The target is a bacterial carrier domain-containing protein, and the sequence here may be just one domain of it. Its binding site spans helices and neighbouring loops, and the binder is an antibody Fv with a heavy and a light chain.

Target sequence: MEELLTKVRTAFQSAFSIDPQTVTIDTVPSDVPAWDSMGHVTLASSLEQAFGLTFDVDDLMAMEDVKSICRVVQSKLGQVQRA

Starting design: VH: EVQLVESGGGLIQPGGSLRLSCVVSGFTISSSNMSWIRQAPGKGLEWVSVITGSGRIYYADSVKGRFTISRDSSQNTLYLQMNSLRAEDTAVYYCARSYGTDIAWGQGTLVTVSS VL: DIQMTQSPSPLSASVGDRVTITCQASQDIGFFLNWYQQKPGKAPKLLIHDASTLQAGVPSRFSGSGSGTDFTFTISSLQPEDIATYYCQQDLNTRWTFGGGTKVEIK

Predicted complex (target, then binder):
């Protein structure tokens, strides 16, 4: 989990140019001004690059906060390993 | 206030069909993942099916090909069409809503498959 | 599918005892594990989400811990109203799987 969160923080830094240490498991979109509709797409792209994943519409809709991002990423990584 | 109310359960013979309904209130059904979970008498909980907010559908292997989950957003209702029913499908069927970290359950409807 | 193995089942304890229930996942699920309480004739009630976070209104004698594959649910001092069956459930993905349940009974 900590290793996963570290990569998520890096994606936030890449997408929004913010201090990655300010991103915690409890971070929500209202904590990050740049995390709007367009920012969400940018963040998703940064996450795809950081983890080597491809997100579908359900994944994007589920990424409501940092905790949910971690859930989606971990679930998707489990699917890739099984393929 | 979130409420889920299941209906449509009853006694049916093996090979028969039955349609369960789950009427929801307090949220728009397409904004959430909606699931069916069942519990055979005296047994544990078994996930049956889910329809996601975007409309993706998954089934447990034990019901795939026989059960069909669907929803009607205009009526805020979740459905489970159960065909080719077997004795092992006897259970209380619950619908559940998953939204964020919260999971809300209905009170269940009993399906009995017996000759 | 992710298999959830729950123990003990059943469990007998006295009022005031510390009760411990464990749950093991067949693969790493992070902290995405829920605990439910179910009383006879009732729907399951979510007590704990994300391994350790109590739902609003849940008494502080209930707690959860763990991550990865090994999880623990604890009642610090068993009360008569805690007699129920408890289930763990992985919430990593939408294909939910549940532990077999632990029926907690009074000695």
């Amino acid at each position: 989990m900590e290793e996963l969160l570290t990569k998520v923080r890096t994606a936030f830094q890449s997408a929004f140019s913010i201090d990655p240490q300010t991103v915690t498991i409890d971070t929500v979109p209202s904590d990050v001004p740049a995390w709007d509709s367009m920012g969400h797409v940018t963040l998703a792209s940064s996450l795809e690059q950081a983890f080597g994943l491809t997100f579908d519409v359900d994944d994007l809709m589920a990424m409501e906060d940092v905790k949910s991002i971690c859930r989606v990423v971990q679930s998707k990584l489990g699917q890739v390993q099984r393929a | 206030e979130v409420q889920l109310v299941e209906s449509g359960g009853g006694l049916i013979q093996p090979g028969g069909s039955l349609r369960l309904s789950c009427v929801v209130s307090g949220f728009t059904i397409s904004s959430s993942n909606m699931s069916w979970i069942r519990q055979a008498p005296g047994k544990g909980l078994e996930w049956v099916s889910v329809i996601t907010g975007s409309g993706r559908i998954y089934y447990a292997d034990s019901v795939k090909g026989r059960f069909t989950i669907s929803r009607d957003s205009s009526q805020n209702t979740l459905y489970l069409q159960m065909n080719s029913l077997r004795a092992e499908d006897t259970a209380v069927y619950y619908c559940a809503r998953s939204y964020g970290t919260d999971i809300a359950w209905g009170q269940g409807t009993l399906v009995t498959v017996s000759s | 599918d992710i298999q959830m193995t729950q123990s003990p089942s059943p469990l007998s304890a006295s009022v005031g005892d510390r009760v411990t229930i464990t749950c093991q996942a067949s693969q790493d699920i992070g902290f995405f594990l829920n605990w439910y309480q179910q009383k006879p004739g009732k729907a399951p009630k979510l007590l704990i989400h994300d391994a350790s976070t109590l739902q609003a209104g849940v008494p502080s004698r209930f707690s959860g811990s763990g991550s990865g594959t090994d999880f623990t649910f604890t009642i610090s001092s068993l009360q008569p109203e805690d007699i129920a069956t408890y289930y763990c459930q992985q919430d990593l993905n939408t294909r939910w799987t549940f532990g077999g349940g632990t029926k907690v009974e009074i000695k």

Numbering is sequential along each chain and follows no antibody scheme. At the start, heavy CDR-H2 faces an acidic patch: T52 and S54 hydrogen bond to target D58, and R56 forms salt bridges with target D56 and D58. Light F31 rests on target M1, I25 and K67, light F32 on C70 and R71, and light L92 on Q74 and S75. Light D50 pairs with target K67 and R71, and light D91 with R71. All structures and outcomes here come from prediction, not measurement.

## Light G30->Y, F31->M, F32->N, L92->Y

The predicted effect of these mutations on binding, judged against the starting design as parent, is a reduction. The mutant has no reliable pose, so its contacts are unknown. Removing the phenylalanine rings that cover target I25, K67, C70 and R71 is a plausible cost, though no single mutation can be blamed.

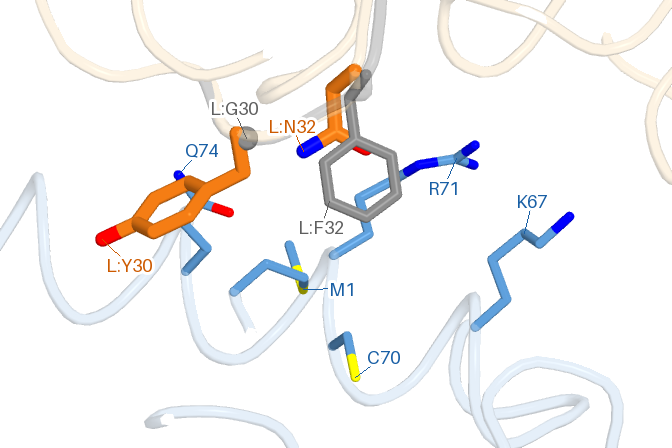
Light F32->N and G30->Y are laid onto the parent's pose near target M1, C70, R71 and Q74, with old side chains gray, new ones orange and target residues blue. Throughout, dashed lines are the polar contacts of just the one model drawn; the text counts only contacts that most of the models share.

## Light F31->E, F32->E

According to the prediction, this double glutamate mutant binds worse than the parent. Acids might seem to suit target K67 and R71, but the parent's rings also lie against nonpolar M1, I25 and C70, which glutamate would cover poorly. This remains an inference because the mutant's placement is uncertain.

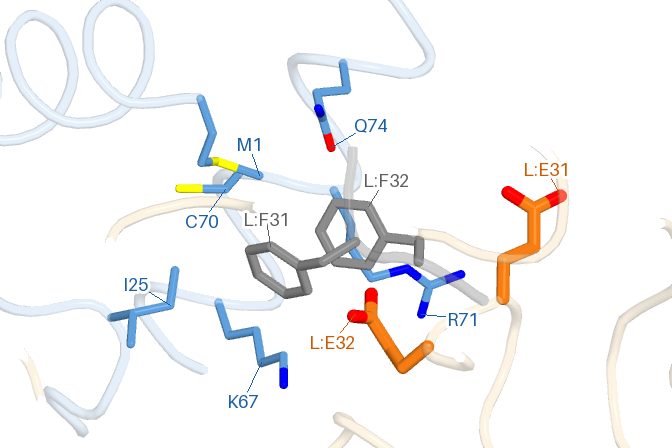
Light F31->E and F32->E are shown with target M1, I25, K67, C70 and R71.

## Light G30->A, F32->H

These mutations are expected to make the antibody a looser binder than the parent. Light G30 only grazes target M1 and Q74, whereas light F32 sits against C70 and R71. Histidine keeps a ring but is smaller and more polar, which may weaken that fit. No dependable pose is available to check this.

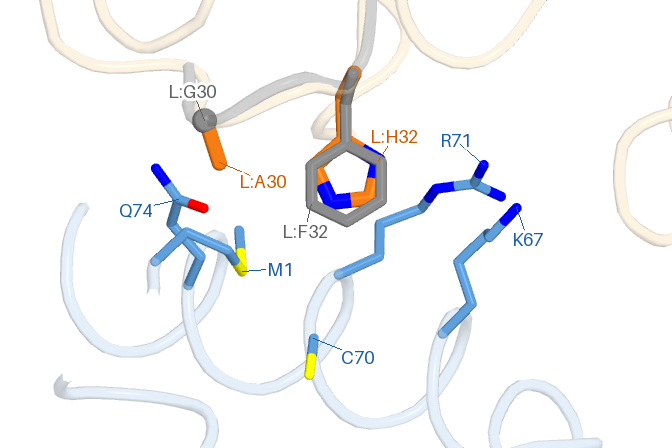
Light G30->A and F32->H are overlaid on the parent's pose beside target M1, C70, R71 and Q74.

## Light F32->Q, D50->E

The computed effect of this pair, judged against the parent, is a reduction in binding. Glutamine removes the ring at light 32, while glutamate lengthens the acid that pairs with target K67 and R71. Either could disturb the fit, and the pose is too uncertain to separate them.

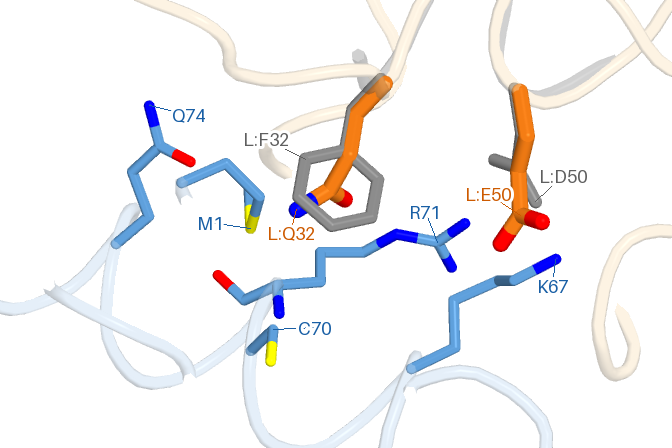
Light F32->Q and D50->E are superimposed on the parent's pose near target K67, C70 and R71.

## Heavy T52->Y, R56->K

According to the prediction, this mutant binds far better than the parent. Heavy Y52 lies against target D58 in place of the threonine's hydrogen bond. Heavy K56 keeps the salt bridges to target D56 and D58 without the arginine's close packing. The ring may supply broader contact while lysine preserves the charge pairing, but neither mutation is tested alone. Both are carried forward in the new parent.

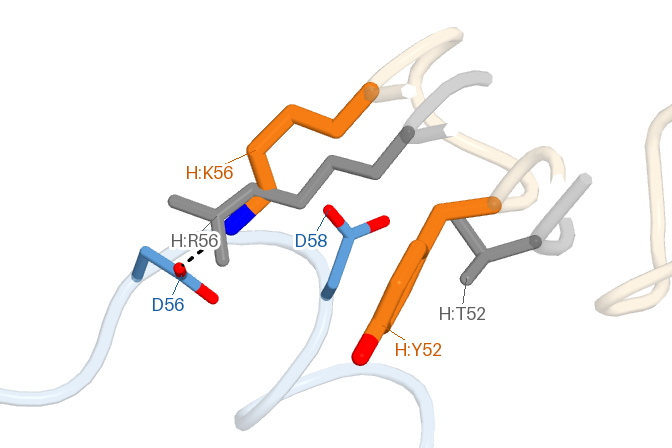
Heavy T52->Y and R56->K are shown with target D56 and D58.

## Heavy Y52->R, light N93->I

In the model, these mutations make a looser binder than the parent. Heavy R52 pairs with target E64, where the tyrosine sat on D58, and the pose shifts. Heavy G100 reaches target D65 and heavy T101 reaches I25 and D26, but heavy S54 and K56 lose their bonds to target D58 and D56, respectively. Light I93 loses a faint contact with target S75. The new contacts apparently do not repay the loss at the acidic patch.

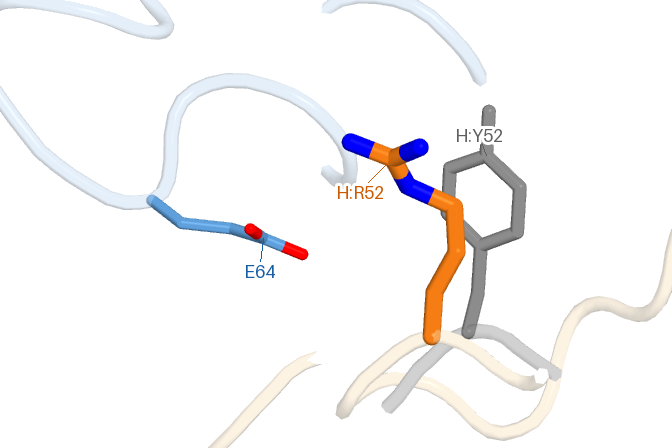
Heavy Y52->R is shown with target E64, with the parent laid onto the new pose.

## Heavy Y52->R, T101->N

The predicted effect of this pair on binding is a large reduction from the parent. Heavy R52 stays against target D58 and adds a salt bridge, while heavy K56 loses its own bridge to D58. Heavy N101 only brushes target K67 and R71, and light D50 settles against K67. The basic side chains may compete for D58, but the contacts do not explain so large a drop.

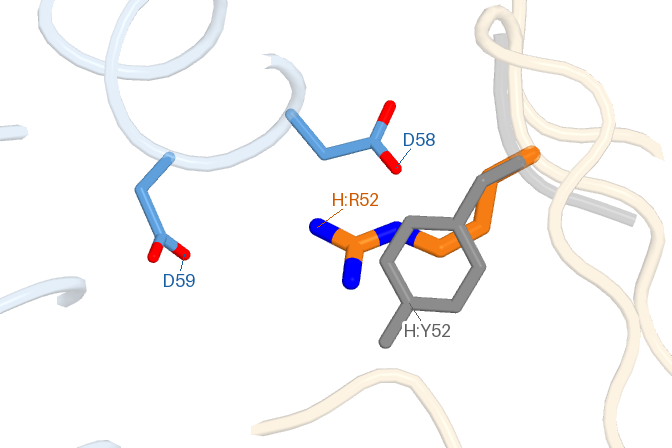
Heavy Y52->R is shown beside target D58 and D59.

## Heavy Y52->T, G100->R, D102->S, light N93->R

This mutant is predicted to bind far worse than the parent. Heavy T52 returns to hydrogen bonding with target D58, and heavy K56 loses its bridge there. Heavy R100 gains a salt bridge to target E64, while heavy 102 stays out of contact. Light R93 comes close to target R82, so charge repulsion and the missing tyrosine may together outweigh the gain.

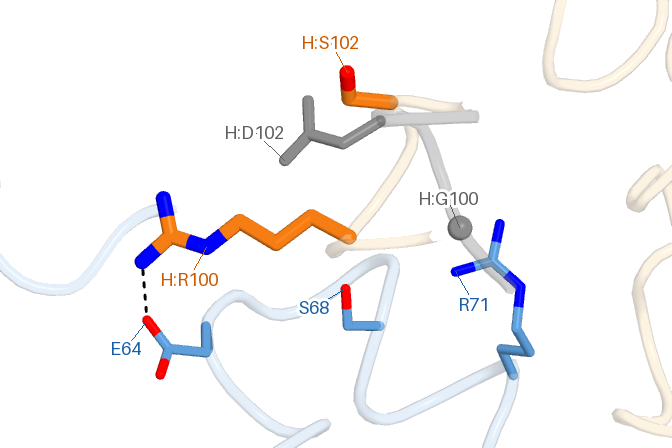
Heavy G100->R and D102->S are shown with target E64, S68 and R71.

## Heavy Y52->T, G53->R, Y58->S, light T94->E

These mutations are expected to give a much looser binder than the parent. Heavy R53 pairs with target E64, heavy 52 loses contact, and the pose shifts to bring heavy T101 onto target I25 and D26. Heavy 58 and light 94 remain off the interface. The likely cost is again at the acidic patch, where heavy S54 loses its bonds to target D58 and heavy K56 its bridge to target D56.

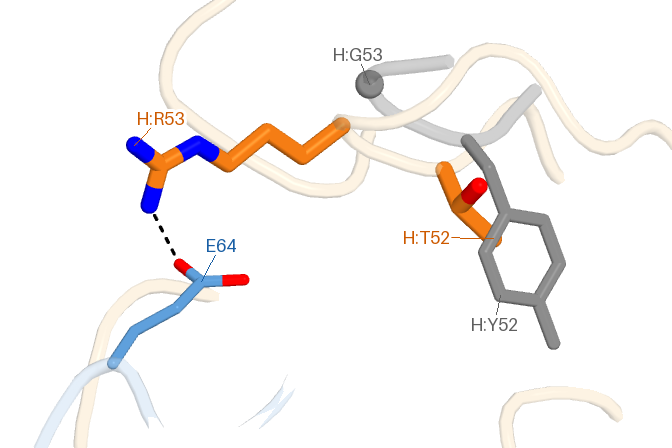
Heavy G53->R and Y52->T are shown with target E64, with the parent overlaid on the new pose.

## Heavy T101->N, light T94->N

The modelled effect of these asparagines, judged against the parent, is a large reduction in binding. Heavy N101 turns a marginal contact with target R71 into a hydrogen bond, and light 94 still makes no lasting contact. Heavy K56 loses its bridge to target D58, which may contribute, but the contacts at the mutated positions do not explain the result.

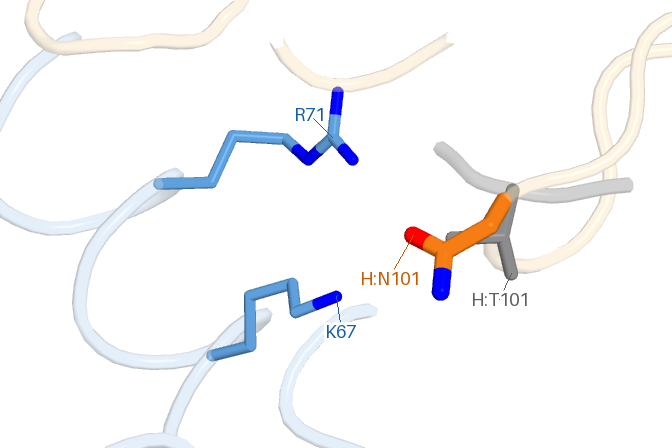
Heavy T101->N is shown near target K67 and R71.

## Heavy S54->H, T101->Q, light Q27->Y, F32->W

According to the prediction, this mutant binds far worse than the parent. It has no trustworthy pose. Heavy T101 and light Q27 are peripheral in the parent, but heavy S54 hydrogen bonds to target D58 and light F32 fits against C70 and R71. Larger rings may crowd those sites.

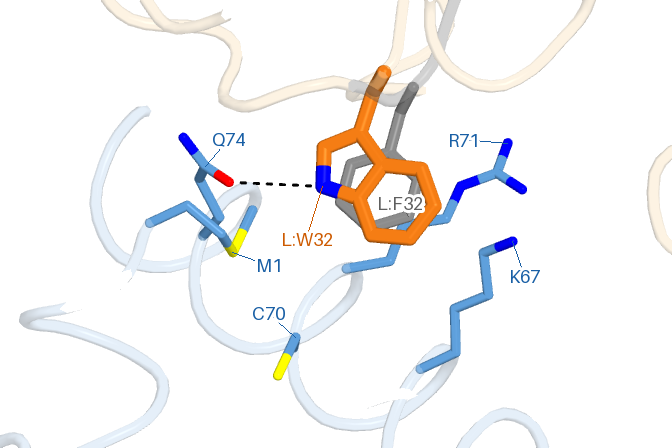
Light F32->W is shown with target K67, C70, R71 and Q74.

## Heavy G53->R, light N93->I

This pair is predicted to make a looser binder than the parent. Where heavy G53 only skims target D58, the arginine lies along M61, hydrogen bonds to its backbone and pairs with E64. Light 93 remains at the edge of target S75. These added contacts look favorable and do not account for the decline.

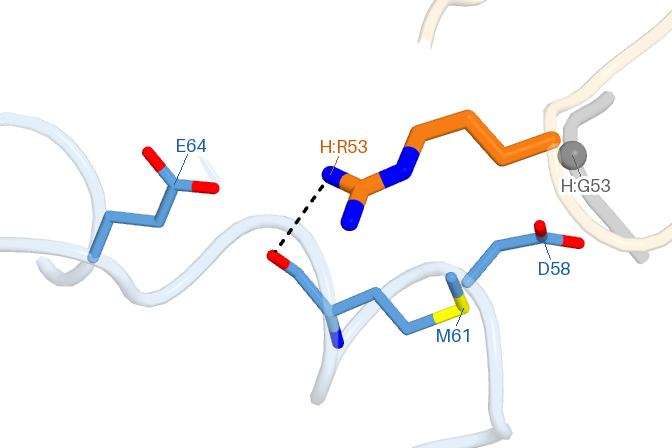
Heavy G53->R is shown with target D58, M61 and E64.

## Heavy Y99->D, light D28->W, F32->V, L92->M

The computed effect of these mutations on binding is a large reduction from the parent. Heavy Y99, light F32 and light L92 all flank target R71 in the parent, and light D28 hydrogen bonds to target Q74. Replacing them together probably disrupts the fit along this helix, although the mutant cannot be placed with confidence.

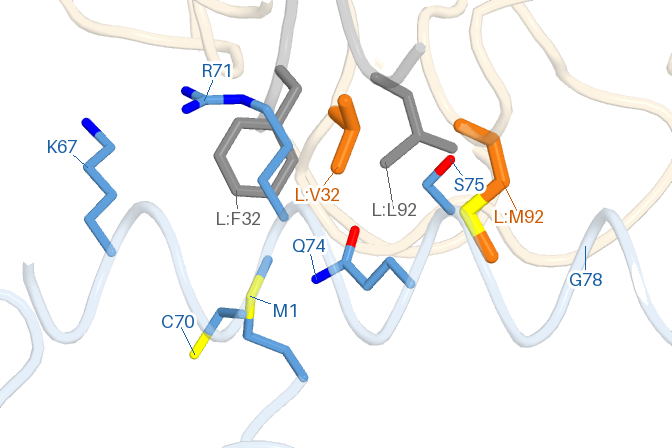
Light L92->M and F32->V are shown with target C70, R71, Q74 and S75.

## Heavy Y52->R, G53->R, G100->Q, light Q55->E

According to the prediction, this mutant binds better than the parent. Heavy R52 lies against target D58 and forms a salt bridge with it, while heavy R53 pairs with E64. Heavy Q100 lightly meets target E64, D65, S68 and R71, and light E55 stays out of contact. Heavy S54 nestles against target D58 and M61 but loses its backbone hydrogen bond. The bridges from heavy K56 to target D58 and from light D50 to target R71 also go.

Each arginine has appeared without the other in poorer mutants. Together they may hold D58 and E64 at once, though the accompanying mutations could also contribute. All four are carried forward.

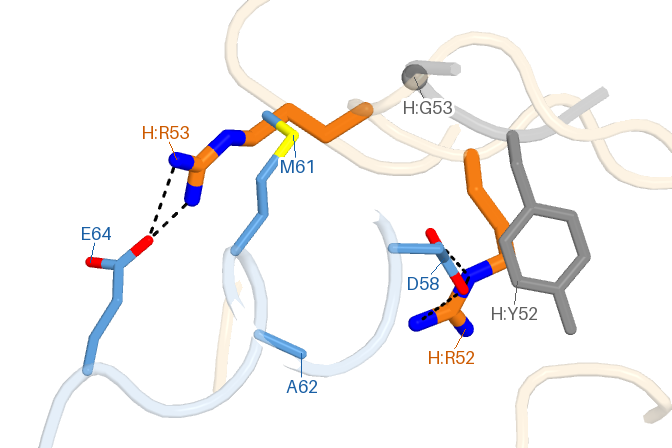
Heavy Y52->R and G53->R are shown with target D58, M61, A62 and E64.

## Heavy R52->T, Q100->G

These reversions are expected to make a much looser binder than the new parent. They remove the arginine paired with target D58 and the glutamine's glancing contacts, leaving no well-defined pose. This suggests that heavy R53 needs support from one or both positions.

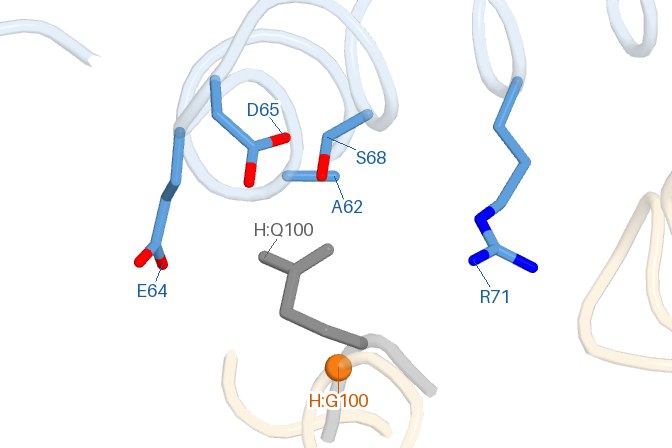
Heavy Q100->G is laid onto the parent's pose near target E64, D65, S68 and R71.

## Heavy T101->N, light N93->I

The predicted effect of this pair on binding, judged against the parent, is an improvement. Both positions stay marginal, with heavy N101 near target K67 and R71 and light I93 near S75. Heavy R53 replaces heavy S54 against target M61, and light F32 eases off K67. These small changes do not clearly explain the gain. Both mutations appeared in poorer mutants earlier, so their value seems to depend on context. Both are carried forward.

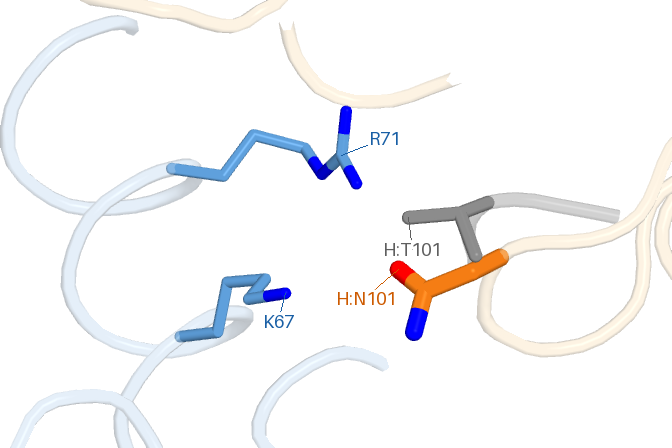
Heavy T101->N is shown beside target K67 and R71.

## Heavy R52->E, light G30->E

According to the prediction, this mutant binds far worse than the parent. Light E30 gains contact with target M1 and Q74, including a hydrogen bond to the M1 backbone, and light F32 returns to K67. However, heavy E52 loses target D58, heavy K56 loses its bridge to target D56, and heavy R53 no longer lies against M61. An acid facing the acidic patch probably unsettles the whole loop. The parent is kept.

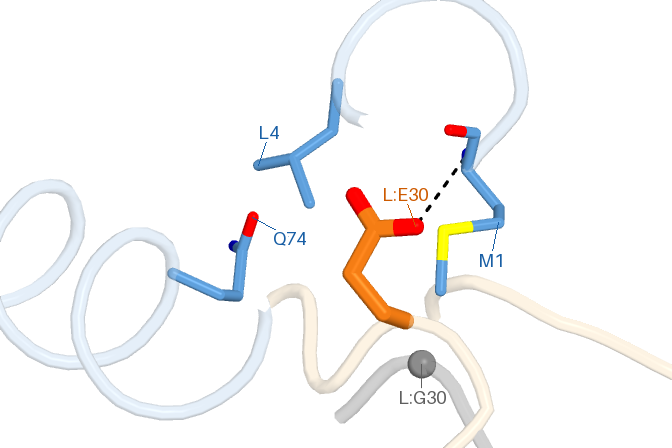
Light G30->E is shown with target M1, L4 and Q74.

## The final design and what the target wants

Best design: VH: EVQLVESGGGLIQPGGSLRLSCVVSGFTISSSNMSWIRQAPGKGLEWVSVIRRSGKIYYADSVKGRFTISRDSSQNTLYLQMNSLRAEDTAVYYCARSYQNDIAWGQGTLVTVSS VL: DIQMTQSPSPLSASVGDRVTITCQASQDIGFFLNWYQQKPGKAPKLLIHDASTLEAGVPSRFSGSGSGTDFTFTISSLQPEDIATYYCQQDLITRWTFGGGTKVEIK

This design carries heavy T52->R, G53->R, R56->K, G100->Q and T101->N, with light Q55->E and N93->I. It is predicted to bind far better than the start, and its modelled interface is confident.

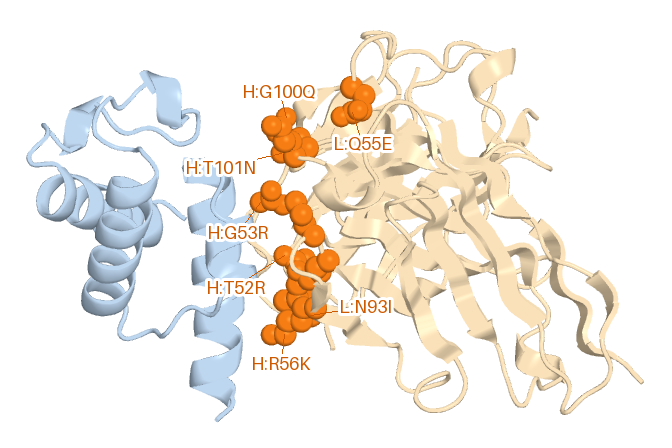
The final complex shows the target in pale blue and the binder in pale orange, with side chains that differ from the start as orange spheres.

The predictions favor a basic heavy CDR-H2 spread across the target's acids: heavy R52 on target D58, heavy R53 on target E64 and M61, and heavy K56 on target D56. Small, polar heavy S54 adds a hydrogen bond to D58. Tyrosine also suits heavy 52 alongside K56, while the arginines at heavy 52 and 53 appear in improved designs only together, and with heavy Q100 and light E55.

On the light chain, the predictions favor keeping F31 and F32 over target M1, I25, K67, C70 and R71, with nonpolar L92 along target R71, Q74 and S75. Acidic light D50 and D91 meet target K67 and R71, respectively. Light Q27 and D28 add hydrogen bonds to target R82 and Q74.

The predictions disfavor an acid at heavy 52, a positive charge at light 93 near target R82, and poses that give up the bonds to target D56 and D58. Every mutant that replaces light F32 also fares worse and lacks a reliable pose. Each of these lessons comes from combined mutations, so a new salt bridge or hydrogen bond is best judged alongside what the rest of the interface loses.